Biochemist: The target is an HTH cro/C1-type domain-containing protein from Bifidobacterium, possibly just one domain of it, and the binder is a nanobody.

Target: MIKQTKLDEQSIAIADAVKAEAARVGVSGKRLAQDIGRDRNYIYERFRYEKPFDTNDLSIIAKSLGISLESLFQSATFGQQIHRAFAPTQVRAA

Starting design: QVQLQESGGGLVQAGGSLRLSCAASGNTSGLYEMGWYRQAPGKEREFVAAIIITGRAGYADSVKGRFTISRDNAKNTVYLQMNSLKPEDTAVYYCASGFNKYWGQGTQVTVSS

The two are predicted to dock like this:
């Protein structure tokens, strides 16, 4: 069986942003799961990069974290910027 | 247009501390990210630290645990508290914003051994 081996870079960055913003305000994965009406494993699958958050999830999560959806996406862009700043001498523009 | 002005640089003994400030002015609406880069003589400019409007921050490995970035969103100002300074921290420190669209003129930090 052939399946998608990994989430794409954007989905990983979004999951990392959810983790980082939740940690900053002291919101657990259990609480996020409650807020979006899912079990805890749903959240932890996303945190392990096994499955992506959908846009409905992200809208509710942003409200739960007290930030805009736009800020959550910009947090993901920020995480990608930080990763690129630490890249080896080879530039990762492509 | 956005203007960035750094301050707080200077000469300090190894083990000492400095606090850098960067104030943004002009059309600052929508400035999401602000941060610091540094460049030592003969070296490439390198990332030091950055912070976004939510308060999430990122640091270079070389400064983690010694430097702390913070921001005052009402003043459009970012601060870099630099503790336990080492001679290898000697560099010109540049403020940057807009995901590196805007840059300040830089402030010299010199750490003597």
């Amino acid at each position: 069986m052939i399946k998608q081996t990994k989430l794409d870079e954007q989905s990983i960055a979004i999951a990392d942003a959810v983790k980082a913003e939740a940690a900053r305000v002291g919101v657990s994965g259990k609480r996020l799961a409650q807020d979006i009406g899912r079990d805890r494993n749903y959240i932890y699958e996303r945190f392990r990069y096994e499955k992506p958050f959908d846009t409905n999830d992200l809208s509710i999560i942003a409200k739960s974290l007290g930030i805009s959806l736009e800020s959550l996406f910009q947090s993901a862009t920020f995480g990608q910027q930080i990763h690129r700043a630490f890249a080896p001498t080879q530039v990762r523009a492509a | 247009q956005v203007q960035l002005q750094e301050s707080g640089g200077g000469l300090v003994q190894a083990g000492g501390s400095l606090r850098l400030s960067c104030a943004a002015s002009g059309n600052t609406s929508g400035l999401y990210e602000m941060g610091w880069y540094r460049q030592a003589p003969g070296k490439e400019r390198e990332f030091v630290a950055a912070i976004i409007i939510t308060g999430r921050a990122g640091y270079a490995d070389s400064v983690k645990g010694r430097f702390t970035i913070s921001r005052d969103n009402a003043k459009n100002t970012v601060y870099l508290q630099m503790n336990s300074l080492k001679p290898e921290d000697t560099a010109v420190y540049y403020c940057a914003s807009g995901f590196n669209k805007y840059w300040g003129q830089g402030t010299q930090v010199t750490v003597s051994s």

How does the nanobody sit?

Structural biologist: Mostly against helical parts of the target. With each chain numbered sequentially, binder E33, A50, I52, R56 and F99 surround target F78. In CDR2, T54 hydrogen-bonds to target E21 and R24, and R56 to target S75. Framework F47 rests against target I82, A85 and F86. These structures and the effects on binding are all predicted, and none is measured.

Biochemist: The first candidate makes the replacements Y32F and T54Y. Y32, in CDR1, meets target S71 and Q74 and hydrogen-bonds to the backbone of S71 and S75. T54 also touches target I67. What happens?

Structural biologist: The modelled interface is about the same, so the starting design remains the parent, the design to beat. F32 trades hydrogen bonds for packing, while Y54 leaves target E21, keeps I67 and bonds to S71. Binder Y37 gains a bond to target Q81, and I52 loses target S75. Gains and losses may cancel.

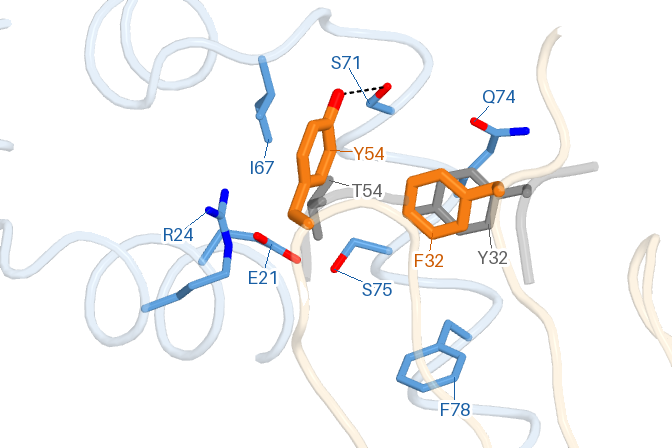
T54Y and Y32F near target E21, S71 and Q74, with old side chains gray, new ones orange and target residues blue. These views use one predicted model apiece and draw its polar contacts as dashes; the description keeps to bonds found in a majority of the models.

Biochemist: What about E33Q with G58Y? E33 lies against target F78, which G58 in CDR2 only grazes.

Structural biologist: The modelled interface deteriorates sharply, and the parent stays. No reliable placement emerges for the nanobody. Tyrosine may be too bulky where glycine sat, though losing the glutamate's charge could also matter.

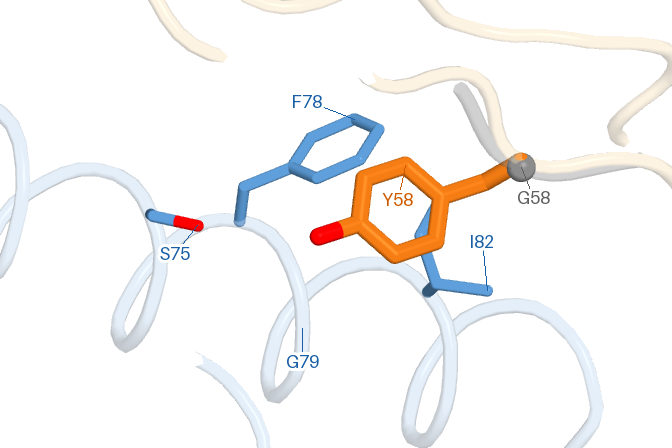
G58Y laid onto the parent's pose, near target F78, G79 and I82.

Biochemist: And A50T with I53E, both in CDR2? A50 contacts target F78, and I53 just brushes target S71.

Structural biologist: That brings a large deterioration, with the binding arrangement left uncertain, so neither is kept. A branched threonine might crowd target F78, or the added negative charge might be unwelcome in a loop near target E21.

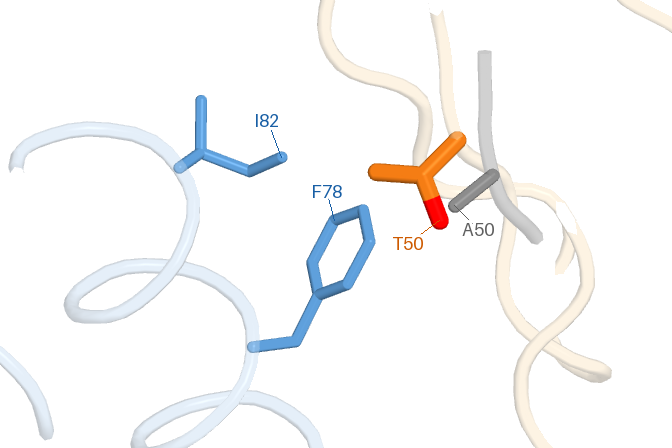
A50T beside target F78 and I82.

Biochemist: Next come G58A and N100R. G58 hardly reaches target F78, while N100 in CDR3 hydrogen-bonds to target Q81.

Structural biologist: The modelled interface improves, and this candidate becomes the parent. A58 nestles against target F78 and I82, while R100 gives up the hydrogen bond and touches target A85. A methyl group plausibly fills a small hydrophobic gap, but either replacement could be responsible.

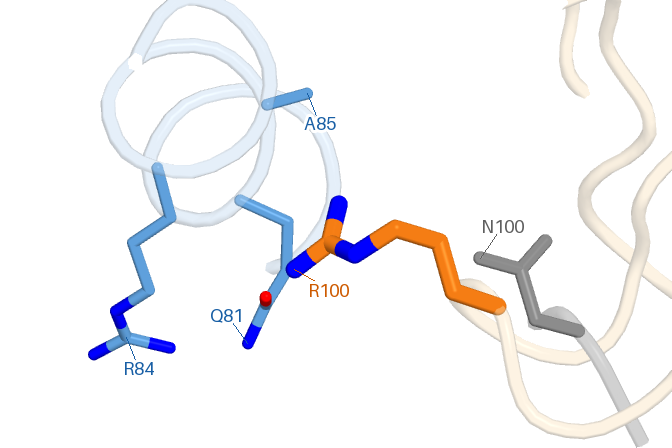
N100R with target Q81, R84 and A85.

Biochemist: How do A50Y and G55D fare? A50 sits against target F78, and G55 in CDR2 skims target R24.

Structural biologist: The modelled interface deteriorates severely, and both are dropped. The complex has no dependable pose. As with threonine, there may be too little room at position 50, although replacing glycine could also strain the loop.

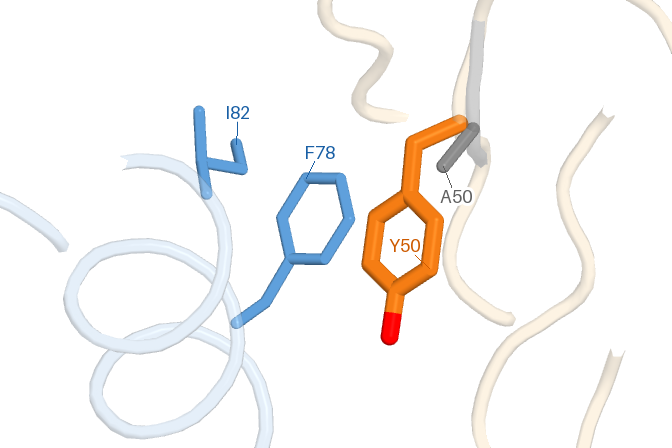
A50Y overlaid on the parent's pose, beside target F78 and I82.

Biochemist: Take I53T and A57S in CDR2. I53 has only marginal contact with target S71, and A57 with target F78.

Structural biologist: Here the modelled interface improves, and both carry forward. T53 and S57 remain just as peripheral, so the contacts don't explain the gain. Small polar side chains may simply suit these edge positions.

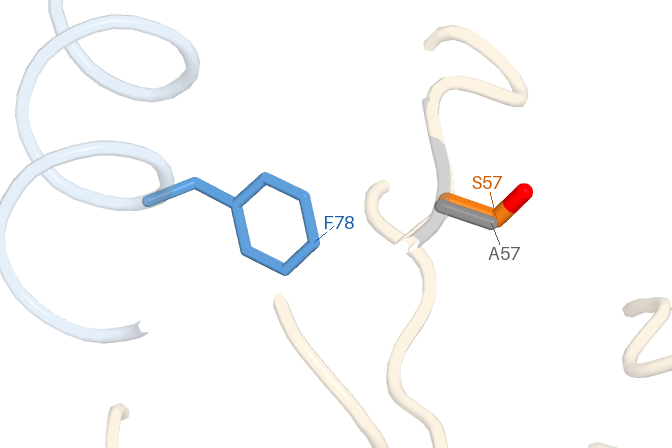
A57S near target F78.

Biochemist: What of I52L and T54S? I52 lies against target S75 and F78. T54 packs with target E21 and I67, bonding to E21 and, through its own backbone, to R24.

Structural biologist: The modelled interface deteriorates greatly, so the parent stands. L52 reaches the same partners, and S54 keeps the hydrogen bonds but loses the packing. Threonine's methyl group may matter, as may isoleucine's exact shape. Even conservative replacements can disturb a close fit.

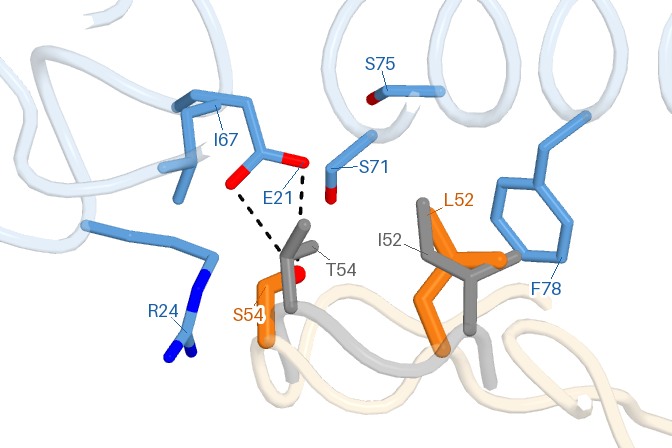
T54S and I52L among target E21, I67, S75 and F78.

Biochemist: Now Y32T with R56N. In this parent, Y32 rests on target Q74. R56 runs along target A20, E21 and F78 and bonds to both the side chain and backbone of S75.

Structural biologist: A steep deterioration follows, and the candidate is discarded. Its position on the target is unresolved. Asparagine probably cannot match arginine's reach, and it offers no positive charge near target E21, but the lost ring at binder position 32 may contribute.

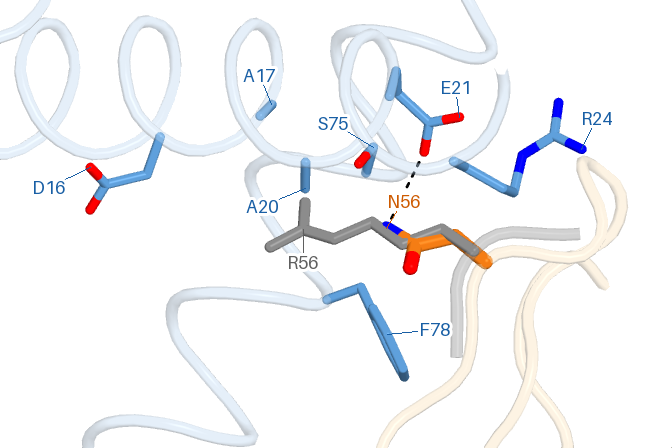
R56N with target A20, E21, S75 and F78.

Biochemist: Suppose the replacements are I51G and I52V. I51 scarcely meets target F78, whereas I52 contacts both S75 and F78.

Structural biologist: The modelled interface deteriorates markedly, and neither survives. V52 holds target F78 but loses S75, G51 stays marginal, and binder R100 picks up target Q81. Valine may be too short, and glycine could loosen the strand leading into the binding loop.

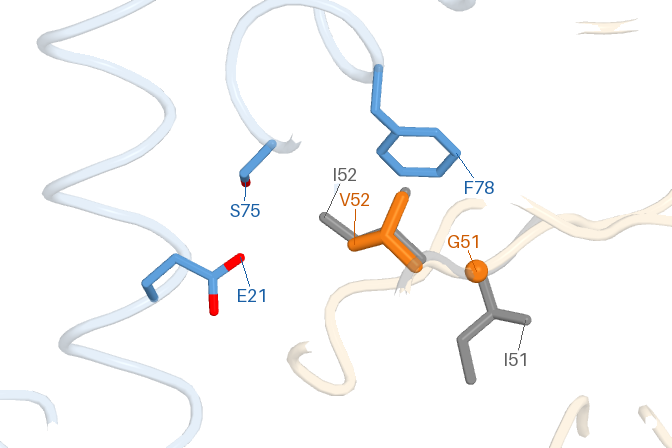
I52V and I51G near target E21, S75 and F78.

Biochemist: What about L31I and F99E? L31 in CDR1 has no consistent target contact, and F99 in CDR3 lies across target T77, F78 and Q81.

Structural biologist: This time the modelled interface improves, giving a new parent. I31 still has no stable partner. E99 gives up target T77 and F78 but touches Q81 and hydrogen-bonds to it. A carboxylate suits glutamine's amide, which may offset the lost ring, though the pair's effects cannot be separated.

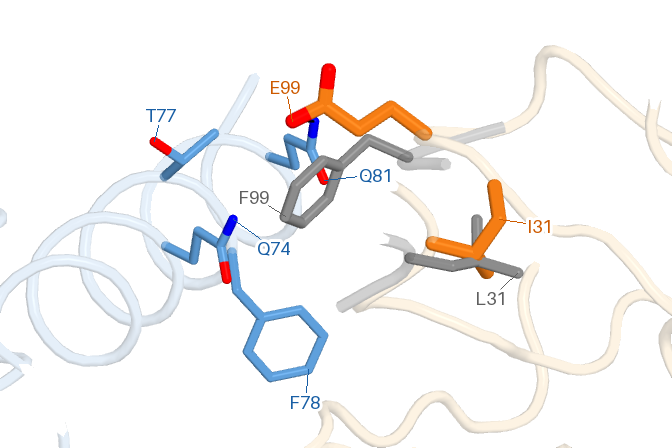
F99E and L31I, with target T77, F78 and Q81.

Biochemist: Then T54Q and A58M? T54 engages target E21, R24 and I67, and A58 meets target F78 and I82.

Structural biologist: The modelled interface deteriorates, so the parent is retained. M58 keeps alanine's partners, while Q54 keeps its bonds, adds one to the backbone of target S71 and loses I67. The nanobody shifts, with Y32 bonding to the backbone of target S75 and E99 losing its bond to Q81. The longer side chains may push it out of register.

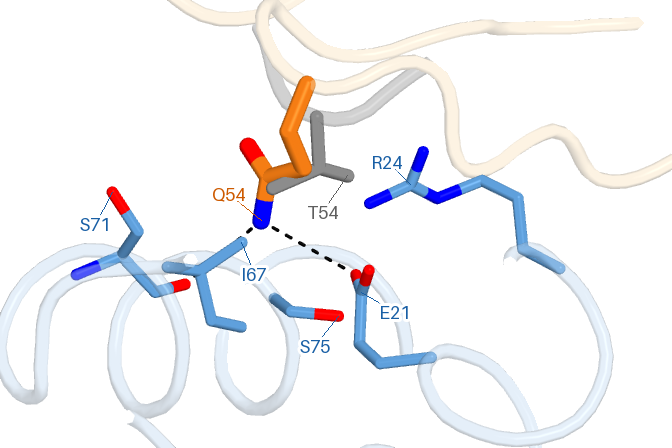
T54Q among target E21, R24, I67 and S71.

Biochemist: Consider Y32R with R56S. Y32 touches target Q74, and R56 spans target A20, E21, S75 and F78.

Structural biologist: The deterioration is large, with no trustworthy pose, and both are set aside. Serine would fall well short of arginine's partners. That fits an anchoring role for R56, but once again the ring at binder position 32 disappears at the same time.

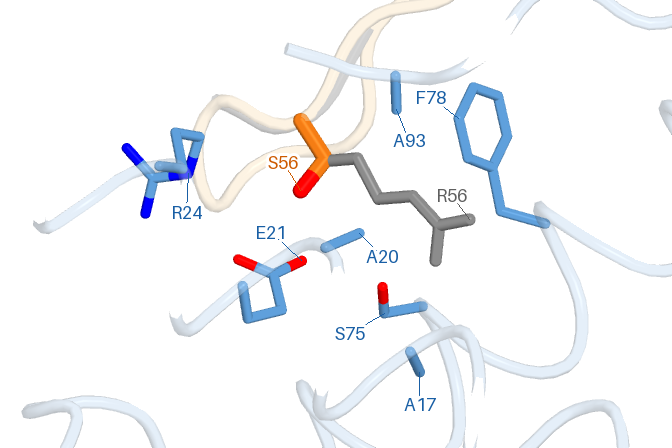
R56S superimposed on the parent's pose, near target A20, E21, S75 and F78.

Biochemist: And Y32N with G55N? Y32 leans on target Q74, while G55 is only just within reach of target R24.

Structural biologist: The modelled interface deteriorates, leaving the parent in place. N32 still meets target Q74 and N55 now lies against R24, but the pose moves. A small amide may cover the helix less well than a ring, or the loop may need glycine's flexibility.

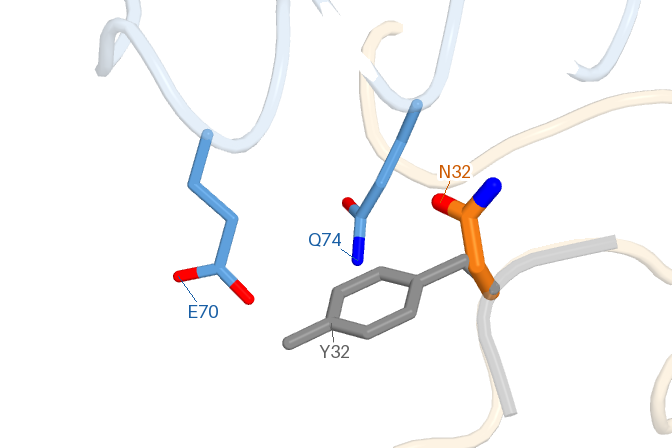
Y32N near target E70 and Q74.

Biochemist: How about I52M and Y59S? I52 contacts target S75 and F78, and Y59 in CDR2 has no lasting target contact.

Structural biologist: The modelled interface is essentially unchanged, and the parent stays. M52 adds target Q74, S59 grazes F86, and binder Y32 gains target T77 and F78. However, A58 loses target F78, and E99 loses its bond to Q81. Flexible methionine seems to fit, perhaps by merely redistributing contacts.

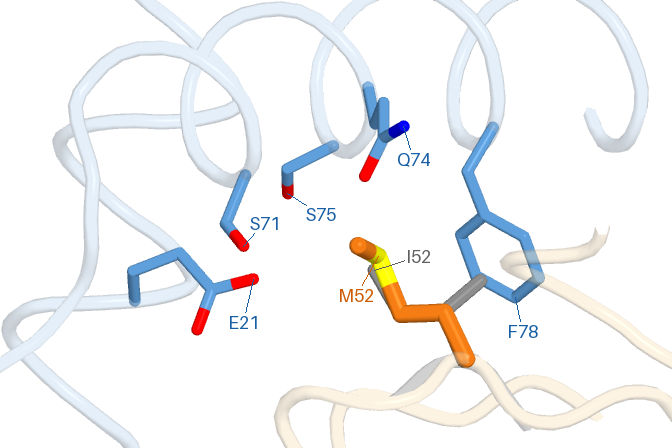
I52M with target Q74, S75 and F78.

Biochemist: Next are I52K and R100W. I52 sits against target S75 and F78, while R100 has no regular partner in this parent.

Structural biologist: The modelled interface deteriorates drastically, and neither is adopted. The nanobody has no well-defined placement. Burying lysine's charge beside target F78 could be costly, though the bulky tryptophan may also interfere.

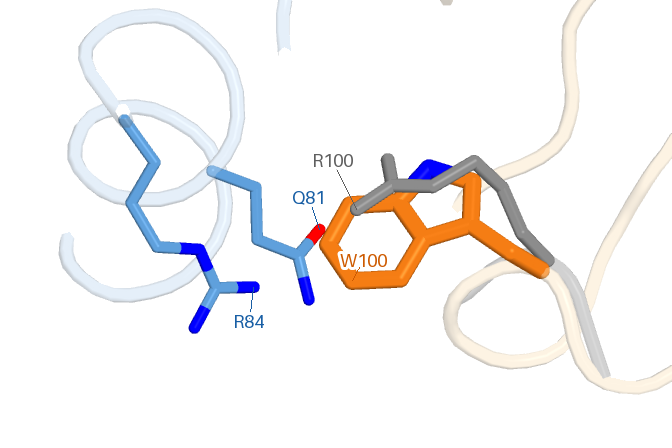
R100W placed on the parent's pose, near target Q81 and R84.

Biochemist: What happens with Y32W and Y59I? Y32 contacts target Q74, and Y59 makes no steady connection with the target.

Structural biologist: The modelled interface improves, and this becomes the parent. W32 stretches across target Q74, T77 and F78, while I59 remains unengaged. The pose shifts, with binder F47 leaving target I82, and E99 keeping its bond to Q81 but losing the packing. The broader ring is a plausible cause, though it doesn't arrive alone.

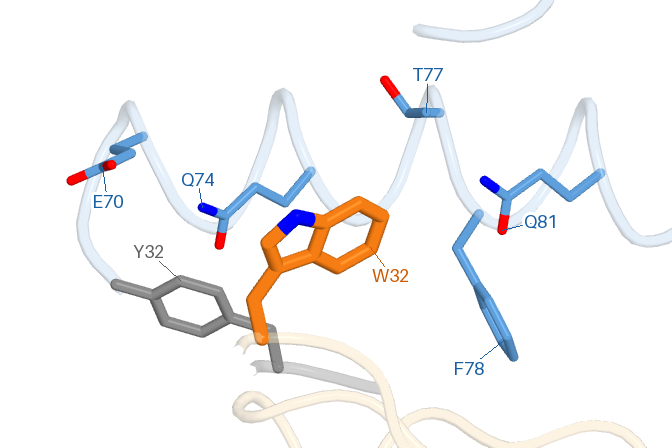
Y32W with target Q74, T77 and F78.

Biochemist: And I59Y with E99F, which restore the starting residues? I59 has no consistent target partner, and E99 bonds to target Q81.

Structural biologist: The modelled interface holds about level, so the parent keeps I59 and E99. F99 covers target T77, F78 and Q81 again, Y59 brushes F86, and binder F47 regains I82, but W32 loses F78. The rings at 32 and 99 may compete for the same surface, and neither I59 nor E99 appears essential.

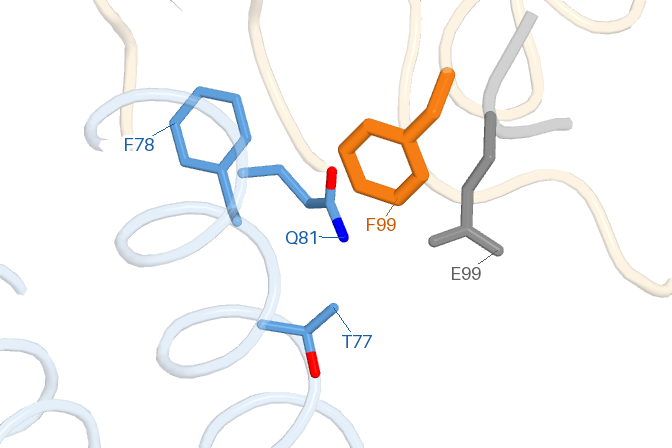
E99F against target T77, F78 and Q81.

Biochemist: Which design comes out best overall?

Structural biologist: The one carrying L31I, Y32W, I53T, A57S, G58A, Y59I, F99E and N100R. Its modelled interface is greatly improved over the start, and its pose is predicted with confidence.

Final design: QVQLQESGGGLVQAGGSLRLSCAASGNTSGIWEMGWYRQAPGKEREFVAAIITTGRSAIADSVKGRFTISRDNAKNTVYLQMNSLKPEDTAVYYCASGERKYWGQGTQVTVSS

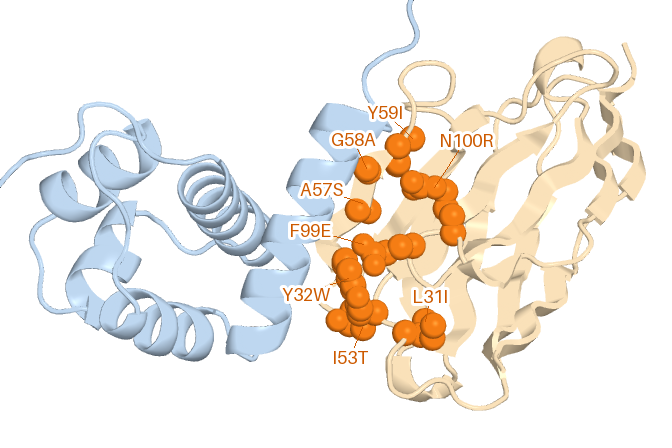
The final complex, with the target pale blue, the binder pale orange and side chains that differ from the start as orange spheres.

Biochemist: So what does this target want from a binder?

Structural biologist: The predictions favor a close fit around target F78. On the binder, that means a broad aromatic ring at 32, small alanines at 50 and 58, and isoleucine or perhaps methionine at 52, with E33 alongside and F47 against target F86. They favor R56 reaching target E21 and S75, and T54 combining hydrogen bonds with a hydrophobic contact to target I67. Position 99 can offer target Q81 either a hydrogen-bond partner or a ring, while 53 and 57 accept small polar residues.

They disfavor larger side chains at 50 and 58, shorter ones at 56, a nonaromatic residue at 32, leucine, valine or lysine at 52, replacements at 54 that lose target I67, and giving up I51 or G55. Since every candidate changes a pair of residues, each single-position preference remains an inference.